# A Nanobody Against a Winged Helix-Turn-Helix Regulator

Our target was a winged helix-turn-helix transcriptional regulator.

Target sequence: MVDRLANQVDKEARDLAVLRAVVAEGPIGIVRLSDRTDLPEHKVRYSLRMLENDGLVQPTPSGAVPADDIEDQVAAIDDGIDRLIDRIRSMQDVL

Starting nanobody: EVQLVESGGGLVQPGGSLRLSCTASGMDISHKKVGWYRQAPGNQRELAATIGKLGFPTYADSVKGRFTISRDKNTVYLQMNSLKPEDTAVYYCHLSVYLGGGISENYWGQGTQVTVSS

Folding the sequences together gives this model.
């Protein structure tokens, strides 16, 4: 159970690393993202698909760019992380 | 006793540069939301730049491309280039610390004056 949660956290962390590179250097393509994040290209491609599905990045002919409202969305992610921390701490109280 | 101490303000000519620093005593701010707000006379305090808990910067439209926010363990920086008279304001360091339960505590510095004038 805890190992599955830890694996999901690792997946989210990879997606966030890709997002950070897109925000910093977009428009940016898969090869350059792979270099910037030190991730294999297939994982970068997967992360970009997930980020696009979440509305965090957009494809363009020149590469991935951040969504128009990226600043609002990043603020929501920060708040979401806080709520997850609260929920994890609540698990300790039940135990 | 978190204290925020700003430095680096001053008088500069249009087109000049300044680098603001804000040192947080008693707290590691590497993963906190920290930033800079500014207030010109007669105006409300407004965001200039923040850097989030995950390291994503946010800039007011009026400063994008000219200002760069960064941080280390206990200091947040604002590099201000291509300064304009409209940037004249008192700049306040801001730190937000999440306490849990949907509640955050806010800390403010006393402010440092930036004046851009010929």
């Amino acid at each position: 159970m805890v190992d599955r949660l830890a694996n999901q956290v690792d997946k989210e962390a990879r997606d966030l690393a890709v997002l950070r590179a897109v925000v910093a250097e977009g428009p940016i393509g898969i090869v350059r993202l792979s270099d910037r994040t030190d991730l294999p290209e297939h994982k970068v491609r997967y992360s970009l698909r997930m980020l696009e599905n979440d509305g965090l990045v957009q494809p363009t002919p020149s590469g991935a760019v951040p969504a128009d409202d990226i600043e609002d969305q990043v603020a929501a992610i920060d708040d979401g992380i806080d709520r997850l921390i609260d929920r994890i701490r609540s698990m300790q109280d039940v135990l | 006793e978190v204290q925020l101490v700003e430095s680096g303000g001053g008088l500069v000519q249009p087109g000049g540069s300044l680098r603001l620093s804000c040192t947080a005593s008693g707290m590691d701010i590497s993963h906190k939301k920290v930033g800079w707000y500014r207030q010109a006379p007669g105006n409300q305090r407004e965001l200039a730049a923040t850097i989030g808990k995950l390291g994503f910067p946010t800039y007011a439209d009026s400063v994008k491309g000219r200002f760069t926010i960064s941080r280390d363990k206990n200091t947040v920086y604002l590099q201000m280039n291509s300064l304009k008279p409209e940037d004249t304001a008192v700049y306040y360091c801001h730190l937000s610390v999440y306490l849990g339960g949907g509640i955050s505590e806010n800390y403010w510095g006393q402010g440092t004056q930036v004046t851009v004038s010929s």

Nothing here was measured; every structure and binding outcome is a computed prediction.

## CDR2 and its helical partners

Let's begin with L54I/Y98Q. In the binder's CDR2, Leu54 rested against target Leu16 and Ile81, with a backbone hydrogen bond to Arg20. In CDR3, Tyr98 lay against target Asp82 and Asp86, hydrogen-bonding to the latter. The prediction was that this pair might bind less well than the reference, meaning the best design so far, here the starting nanobody. The variant could not be placed reliably, so contacts offered no explanation, and both mutations were dropped.

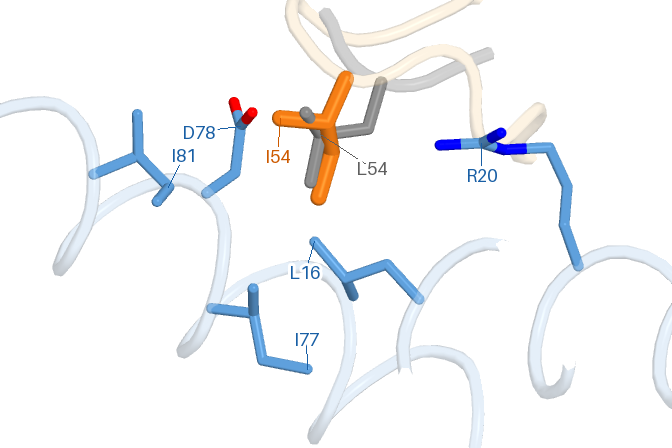
L54I among target Leu16, Arg20, Ile77, Asp78 and Ile81, with the old side chain gray, the new one orange and target residues blue. In every panel, a dashed line is a polar contact in that particular model; the description keeps to bonds found in a majority of the models.

Next came K53L/S104I. Binder Lys53 leaned on target Asp78 and formed a salt bridge with Asp82, while binder Ser104 had no consistent partner. This was likely a setback, and the reference stood. The modelled pose was uncertain, though removing a positive charge beside acidic residues was a plausible cost.

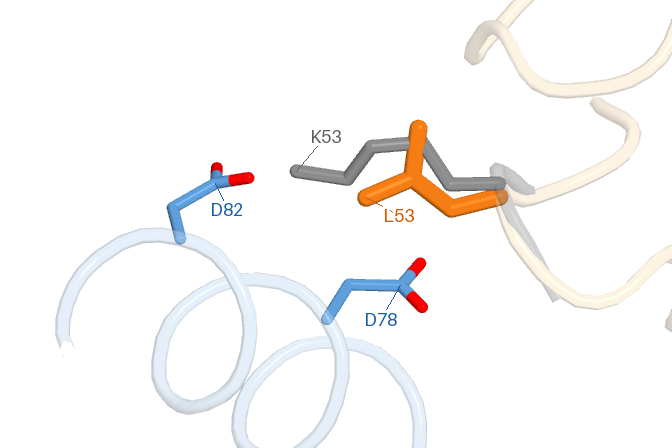
K53L, overlaid on the earlier design's pose, beside target Asp78 and Asp82.

The third trial evaluated Y59H, at a binder tyrosine that only grazed target Glu71. The result was a tighter predicted binder, which became the reference. His59 made both side-chain and backbone hydrogen bonds with Glu71. Binder Lys53 and Leu54 gained backbone hydrogen bonds to target Asp78, and binder Phe56 reached target Leu16, although framework Lys64 lost its salt bridge to Glu71. The smaller, polar ring may have let CDR2 settle closer.

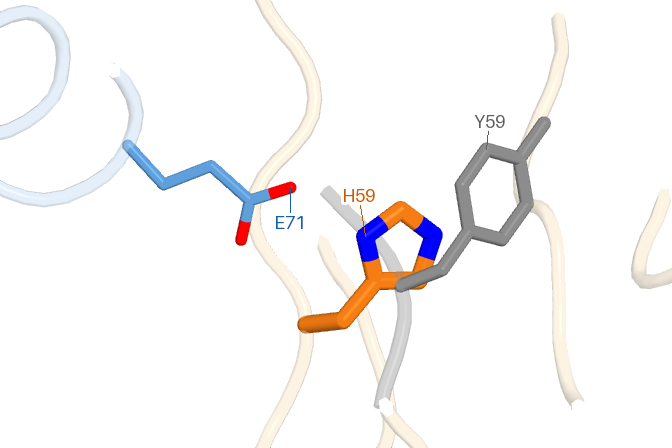
Y59H beside target Glu71.

## The hydrophobic patch

Now consider L54V/F56W. Binder Leu54 touched target Leu16 and Ile81, while binder Phe56 nestled among target Leu16, Leu19, Arg20, Val23 and Val74. The mutant was classed as reducing predicted affinity and was set aside. The pose shifted: Val54 met target Leu19, Val74 and Ile77, and Trp56 met target Val23, Ile70, Glu71 and Val74. Binder His31 and Lys53 picked up target Arg20, but Lys53 lost its salt bridge and backbone bond to Asp78, and binder His59 its backbone bond to Glu71. Together, the size changes probably pulled the loop from its polar anchors.

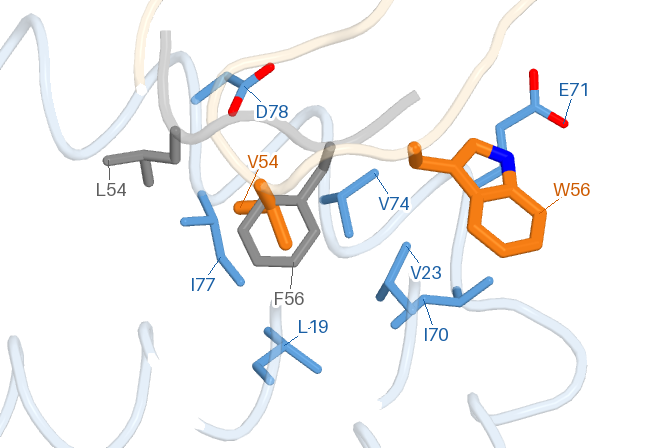
L54V/F56W with target Leu19, Val23, Ile70, Glu71, Val74, Ile77 and Asp78.

G52L replaced a binder glycine that scarcely reached target Asp78. The calculation suggested it might make the binder more potent, and it was carried forward. Leu52 lay against target Val74, Ala75 and Asp78. Binder Leu54 traded contact with target Leu16 for Asp78, and binder Lys53 lost a hydrogen bond to Asp78's backbone. The leucine presumably filled space that glycine had left empty.

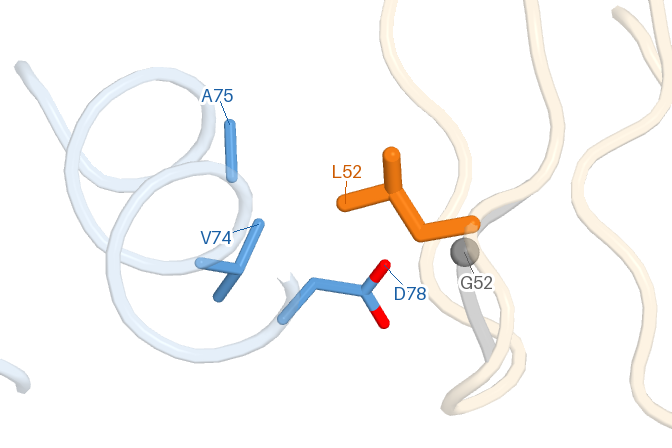
G52L beside target Val74, Ala75 and Asp78.

What about L54R? Binder Leu54 now sat against target Asp78 and Ile81, with backbone hydrogen bonds to Arg20 and Asp78. This was likely a major setback, and we kept the reference. No dependable pose emerged, but a long, charged side chain may have been ill suited to this largely nonpolar spot, despite the nearby aspartates.

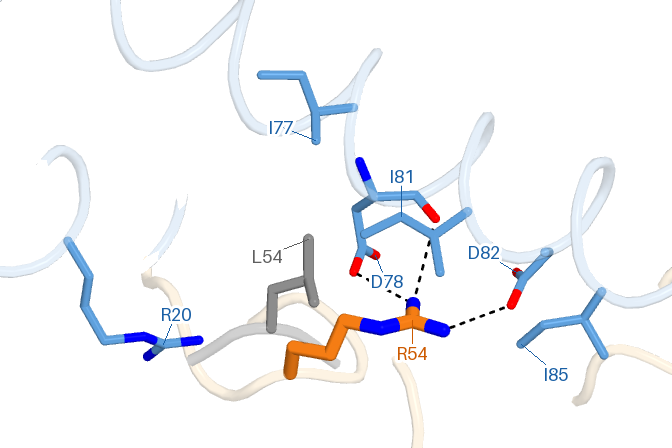
L54R with target Arg20, Ile77, Asp78, Ile81, Asp82 and Ile85.

Then it was the turn of F56I/G100L. Binder Phe56 still spanned target Leu16, Leu19, Arg20, Val23 and Val74, while binder Gly100 brushed target Asp86. The resulting binder was predicted to be far looser and was discarded. Ile56 no longer reached Leu16 or Leu19, Leu100 only skimmed target Asp86 and Arg89, and binder His59 lost a hydrogen bond to target Glu71. The missing ring was the natural suspect, although this trial did not isolate it.

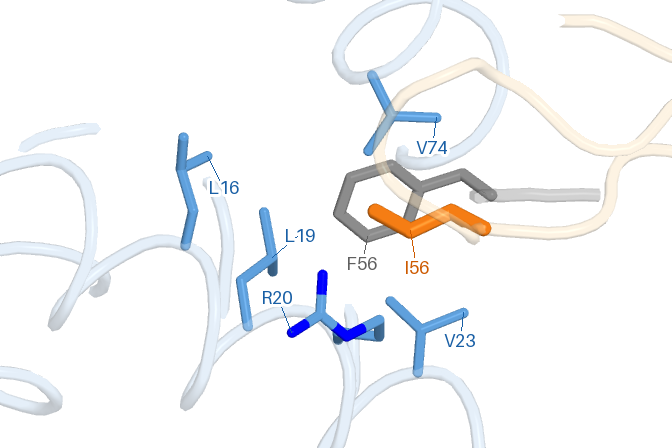
F56I among target Leu16, Leu19, Arg20, Val23 and Val74.

## CDR3 and the aromatic contacts

G102N changed a CDR3 glycine in marginal contact with target Asp86. Its computed classification was roughly affinity-neutral, so the reference stayed. Asn102 merely grazed target Arg83 and Asp86. Binder Tyr98 gained a hydrogen bond to Arg83 and binder Leu54 regained target Leu16, apparently to little effect.

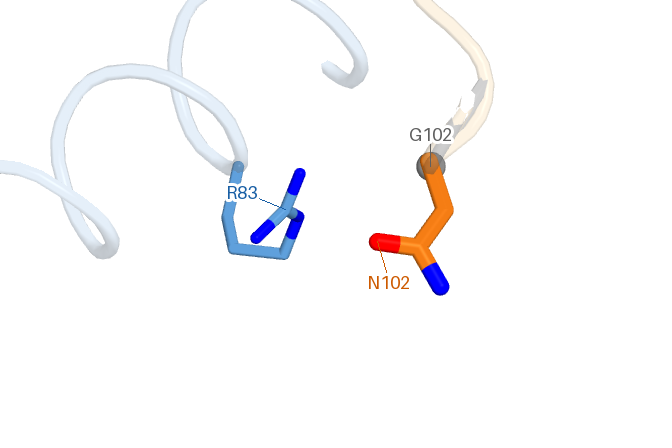
G102N near target Arg83.

F56V altered only the binder phenylalanine lying across target Leu16, Leu19, Arg20, Val23 and Val74. Modelling indicated that it might render the binder far less potent, and Phe56 was retained. There was no trustworthy pose to inspect. Valine, like isoleucine, was probably too small to cover the patch, while the tryptophan variant suggested that bulk alone was not enough.

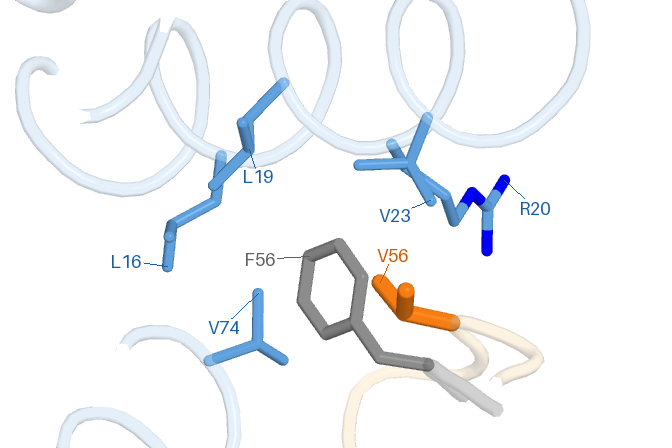
F56V with target Leu16, Leu19, Arg20, Val23 and Val74.

Y98E replaced the binder tyrosine that lay on target Asp82 and Asp86 and hydrogen-bonded to Asp86. It was likely a step backward and was not kept. Glu98 brought its negative charge close to Asp82, and binder Gly101 lost its backbone hydrogen bond to Asp86. Repulsion probably contributed, as may the loss of the ring, which the earlier glutamine variant also lacked.

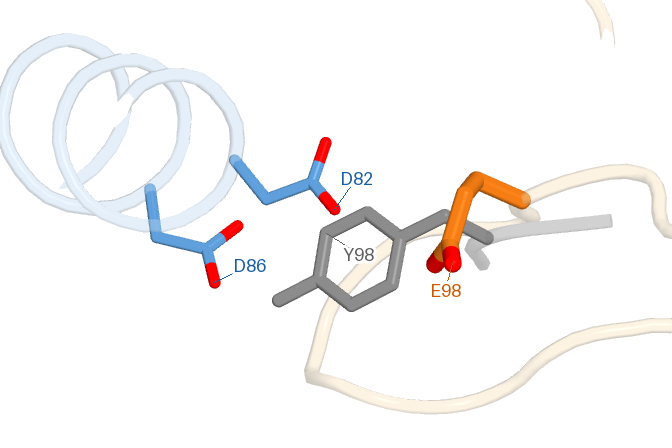
Y98E beside target Asp82 and Asp86.

## Along the acidic helix, from Glu71 to Asp86

That brought us to T58Y/H59R. Binder Thr58 rested on target Glu71, to which binder His59 was hydrogen-bonded. This pair gave a tighter predicted binder and became the reference. Tyr58 extended over target Glu71, Asp72 and Ala75, hydrogen-bonding to Asp72, while Arg59 kept the backbone bond and formed a salt bridge with Glu71. Broader packing and complementary charge could both have helped; we cannot divide the credit.

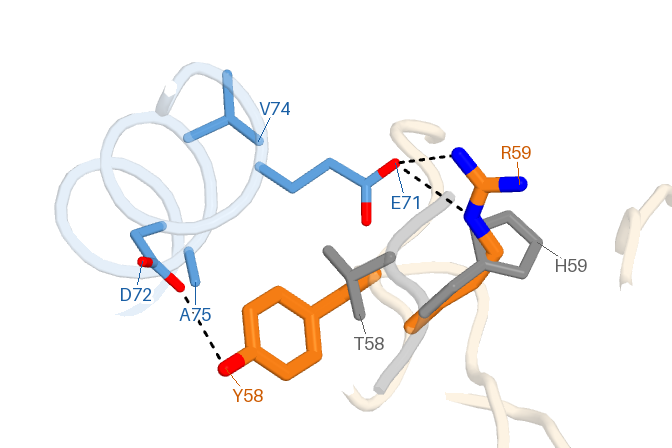
T58Y/H59R with target Glu71, Asp72, Val74 and Ala75.

With G100S, we returned to a binder glycine that lightly touched target Asp86 and Arg89. The mutant was classed as about neutral for predicted affinity and was not adopted. Ser100 remained just as peripheral, and a new backbone hydrogen bond between binder Leu99 and target Arg89 seemed to add little.

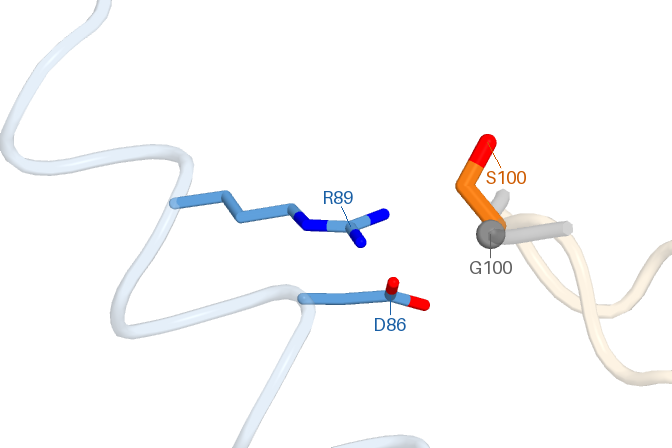
G100S near target Asp86 and Arg89.

G100A/G102E changed that same glycine along with binder Gly102, which skirted target Asp86. By prediction, the pair might leave the binder about equally potent, so the reference was unchanged. Ala100 and Glu102 kept the same faint contacts. Even an added negative charge seemed tolerable here, perhaps because it could stay in solvent.

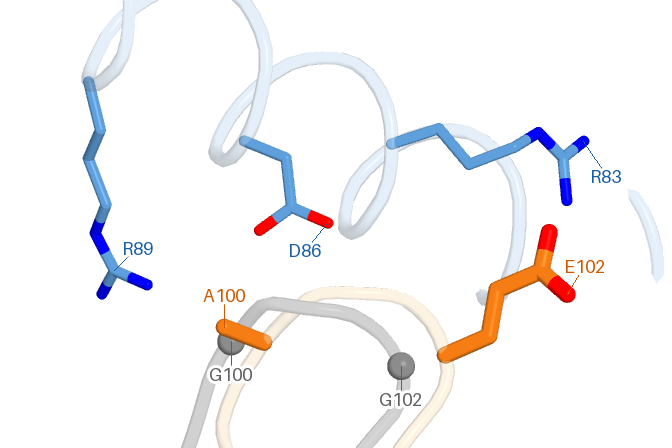
G100A/G102E near target Arg83, Asp86 and Arg89.

## Side chains and backbone in the two loops

In L52Y/G102Y, the residues replaced were binder Leu52, seated on target Val74, Ala75 and Asp78, and binder Gly102, at the fringe of target Asp86. This was likely a large setback, and neither mutation was kept. Tyr52 had leucine's partners, and Tyr102 met target Arg83. Binder Lys53 and Lys64 regained bonds to target Asp78 and Glu71, respectively, but binder Leu54 stopped packing against Asp78 and binder Tyr58 lost hold of target Asp72. A bulkier residue 52 may have displaced its neighbours, though Tyr102 could share the blame.

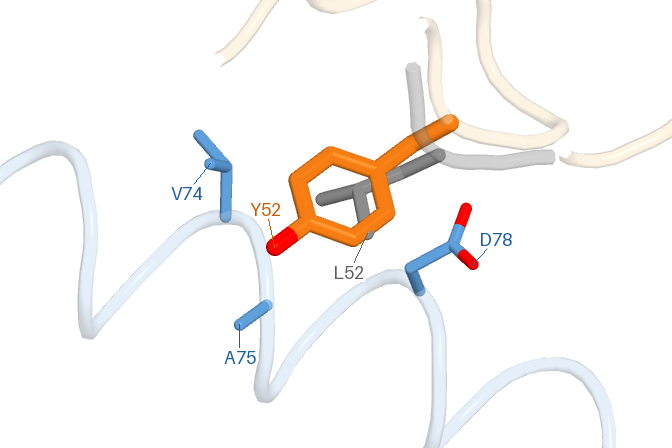
L52Y beside target Val74, Ala75 and Asp78.

Next under evaluation was L54N. Binder Leu54 lay against target Ile77, Asp78 and Ile81, with backbone hydrogen bonds to Arg20 and Asp78. The variant was a far looser binder in the model, so leucine stayed. Asn54 kept only the bond to Arg20, and binder Phe56 lost target Leu19. Since the isoleucine, valine and arginine variants also fared worse, this site probably favored leucine's shape as well as its nonpolar character, although the first two carried other mutations.

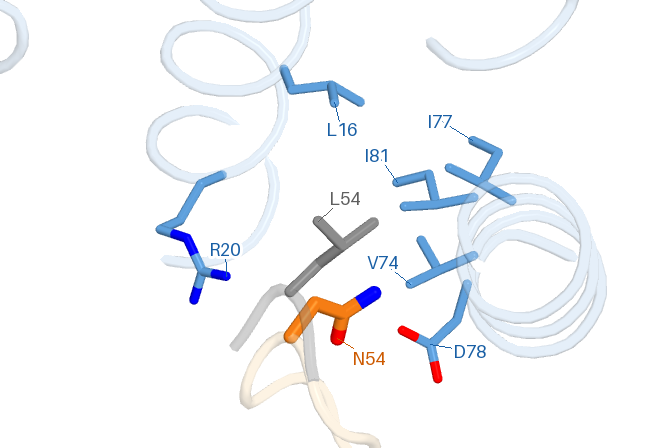
L54N among target Leu16, Arg20, Val74, Ile77, Asp78 and Ile81.

G101H replaced the binder glycine that made a backbone hydrogen bond to target Asp86. The prediction classed it as essentially affinity-neutral, and the reference held. His101 preserved that bond, presumably because it did not depend on the side chain.

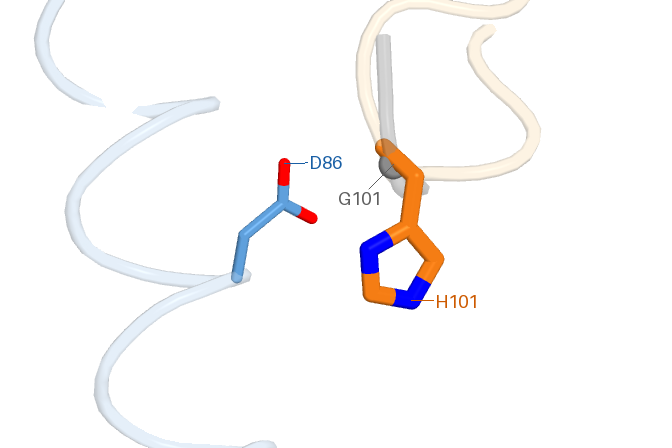
G101H beside target Asp86.

Y58E replaced the binder tyrosine that covered target Glu71, Asp72 and Ala75 and hydrogen-bonded to Asp72. The model suggested it might make the binder less potent, and it was dropped. Glu58 had only glancing contact with Glu71 and Ala75. Losing the ring and bringing a negative charge toward an acidic surface probably both hurt.

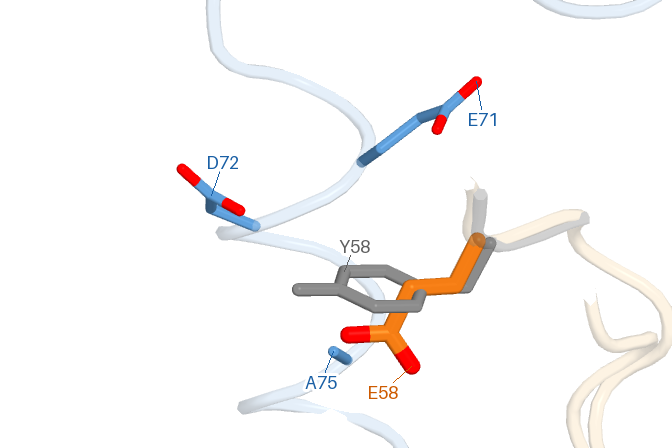
Y58E beside target Glu71, Asp72 and Ala75.

## The whole interface

The best design came from the eleventh trial and carried G52L/T58Y/Y59R relative to the start. It was predicted to be far better than the starting nanobody, with moderate confidence in its modelled interface.

Final sequence: EVQLVESGGGLVQPGGSLRLSCTASGMDISHKKVGWYRQAPGNQRELAATILKLGFPYRADSVKGRFTISRDKNTVYLQMNSLKPEDTAVYYCHLSVYLGGGISENYWGQGTQVTVSS

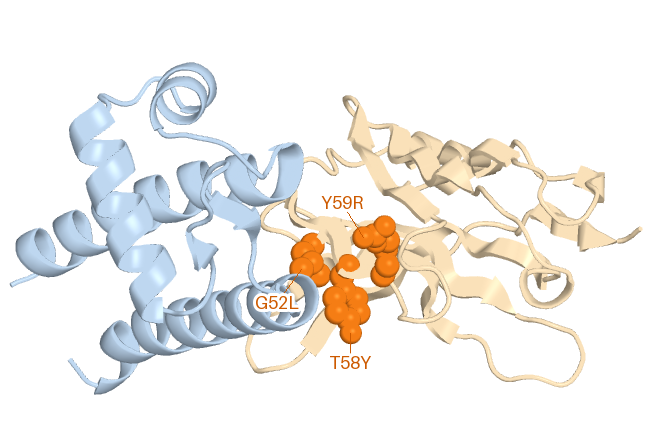
The final complex, with the target pale blue, the binder pale orange and side chains differing from the start as orange spheres.

So what did this target want? The predictions favored a closely fitted nonpolar core in the binder's CDR2: Leu52 against target Val74 and Ala75, Leu54 against target Ile77 and Ile81, and Phe56 across target Leu16, Leu19, Val23 and Val74.

Around that core, they favored positive charges and hydrogen-bond donors facing the target's acids. Binder Lys53 paired with Asp78 and Asp82, binder Arg59 with Glu71, binder Tyr58 with Asp72, and binder Tyr98 and Gly101 with Asp86. New side chains at binder positions 100 to 102 brought no evident gain.

The predictions argued against shrinking binder Phe56, making position 54 polar or charged, or putting glutamate at 58 or 98. More tentatively, since those mutations came in pairs, they also discouraged removing the charge at 53 or enlarging Leu52 or Phe56.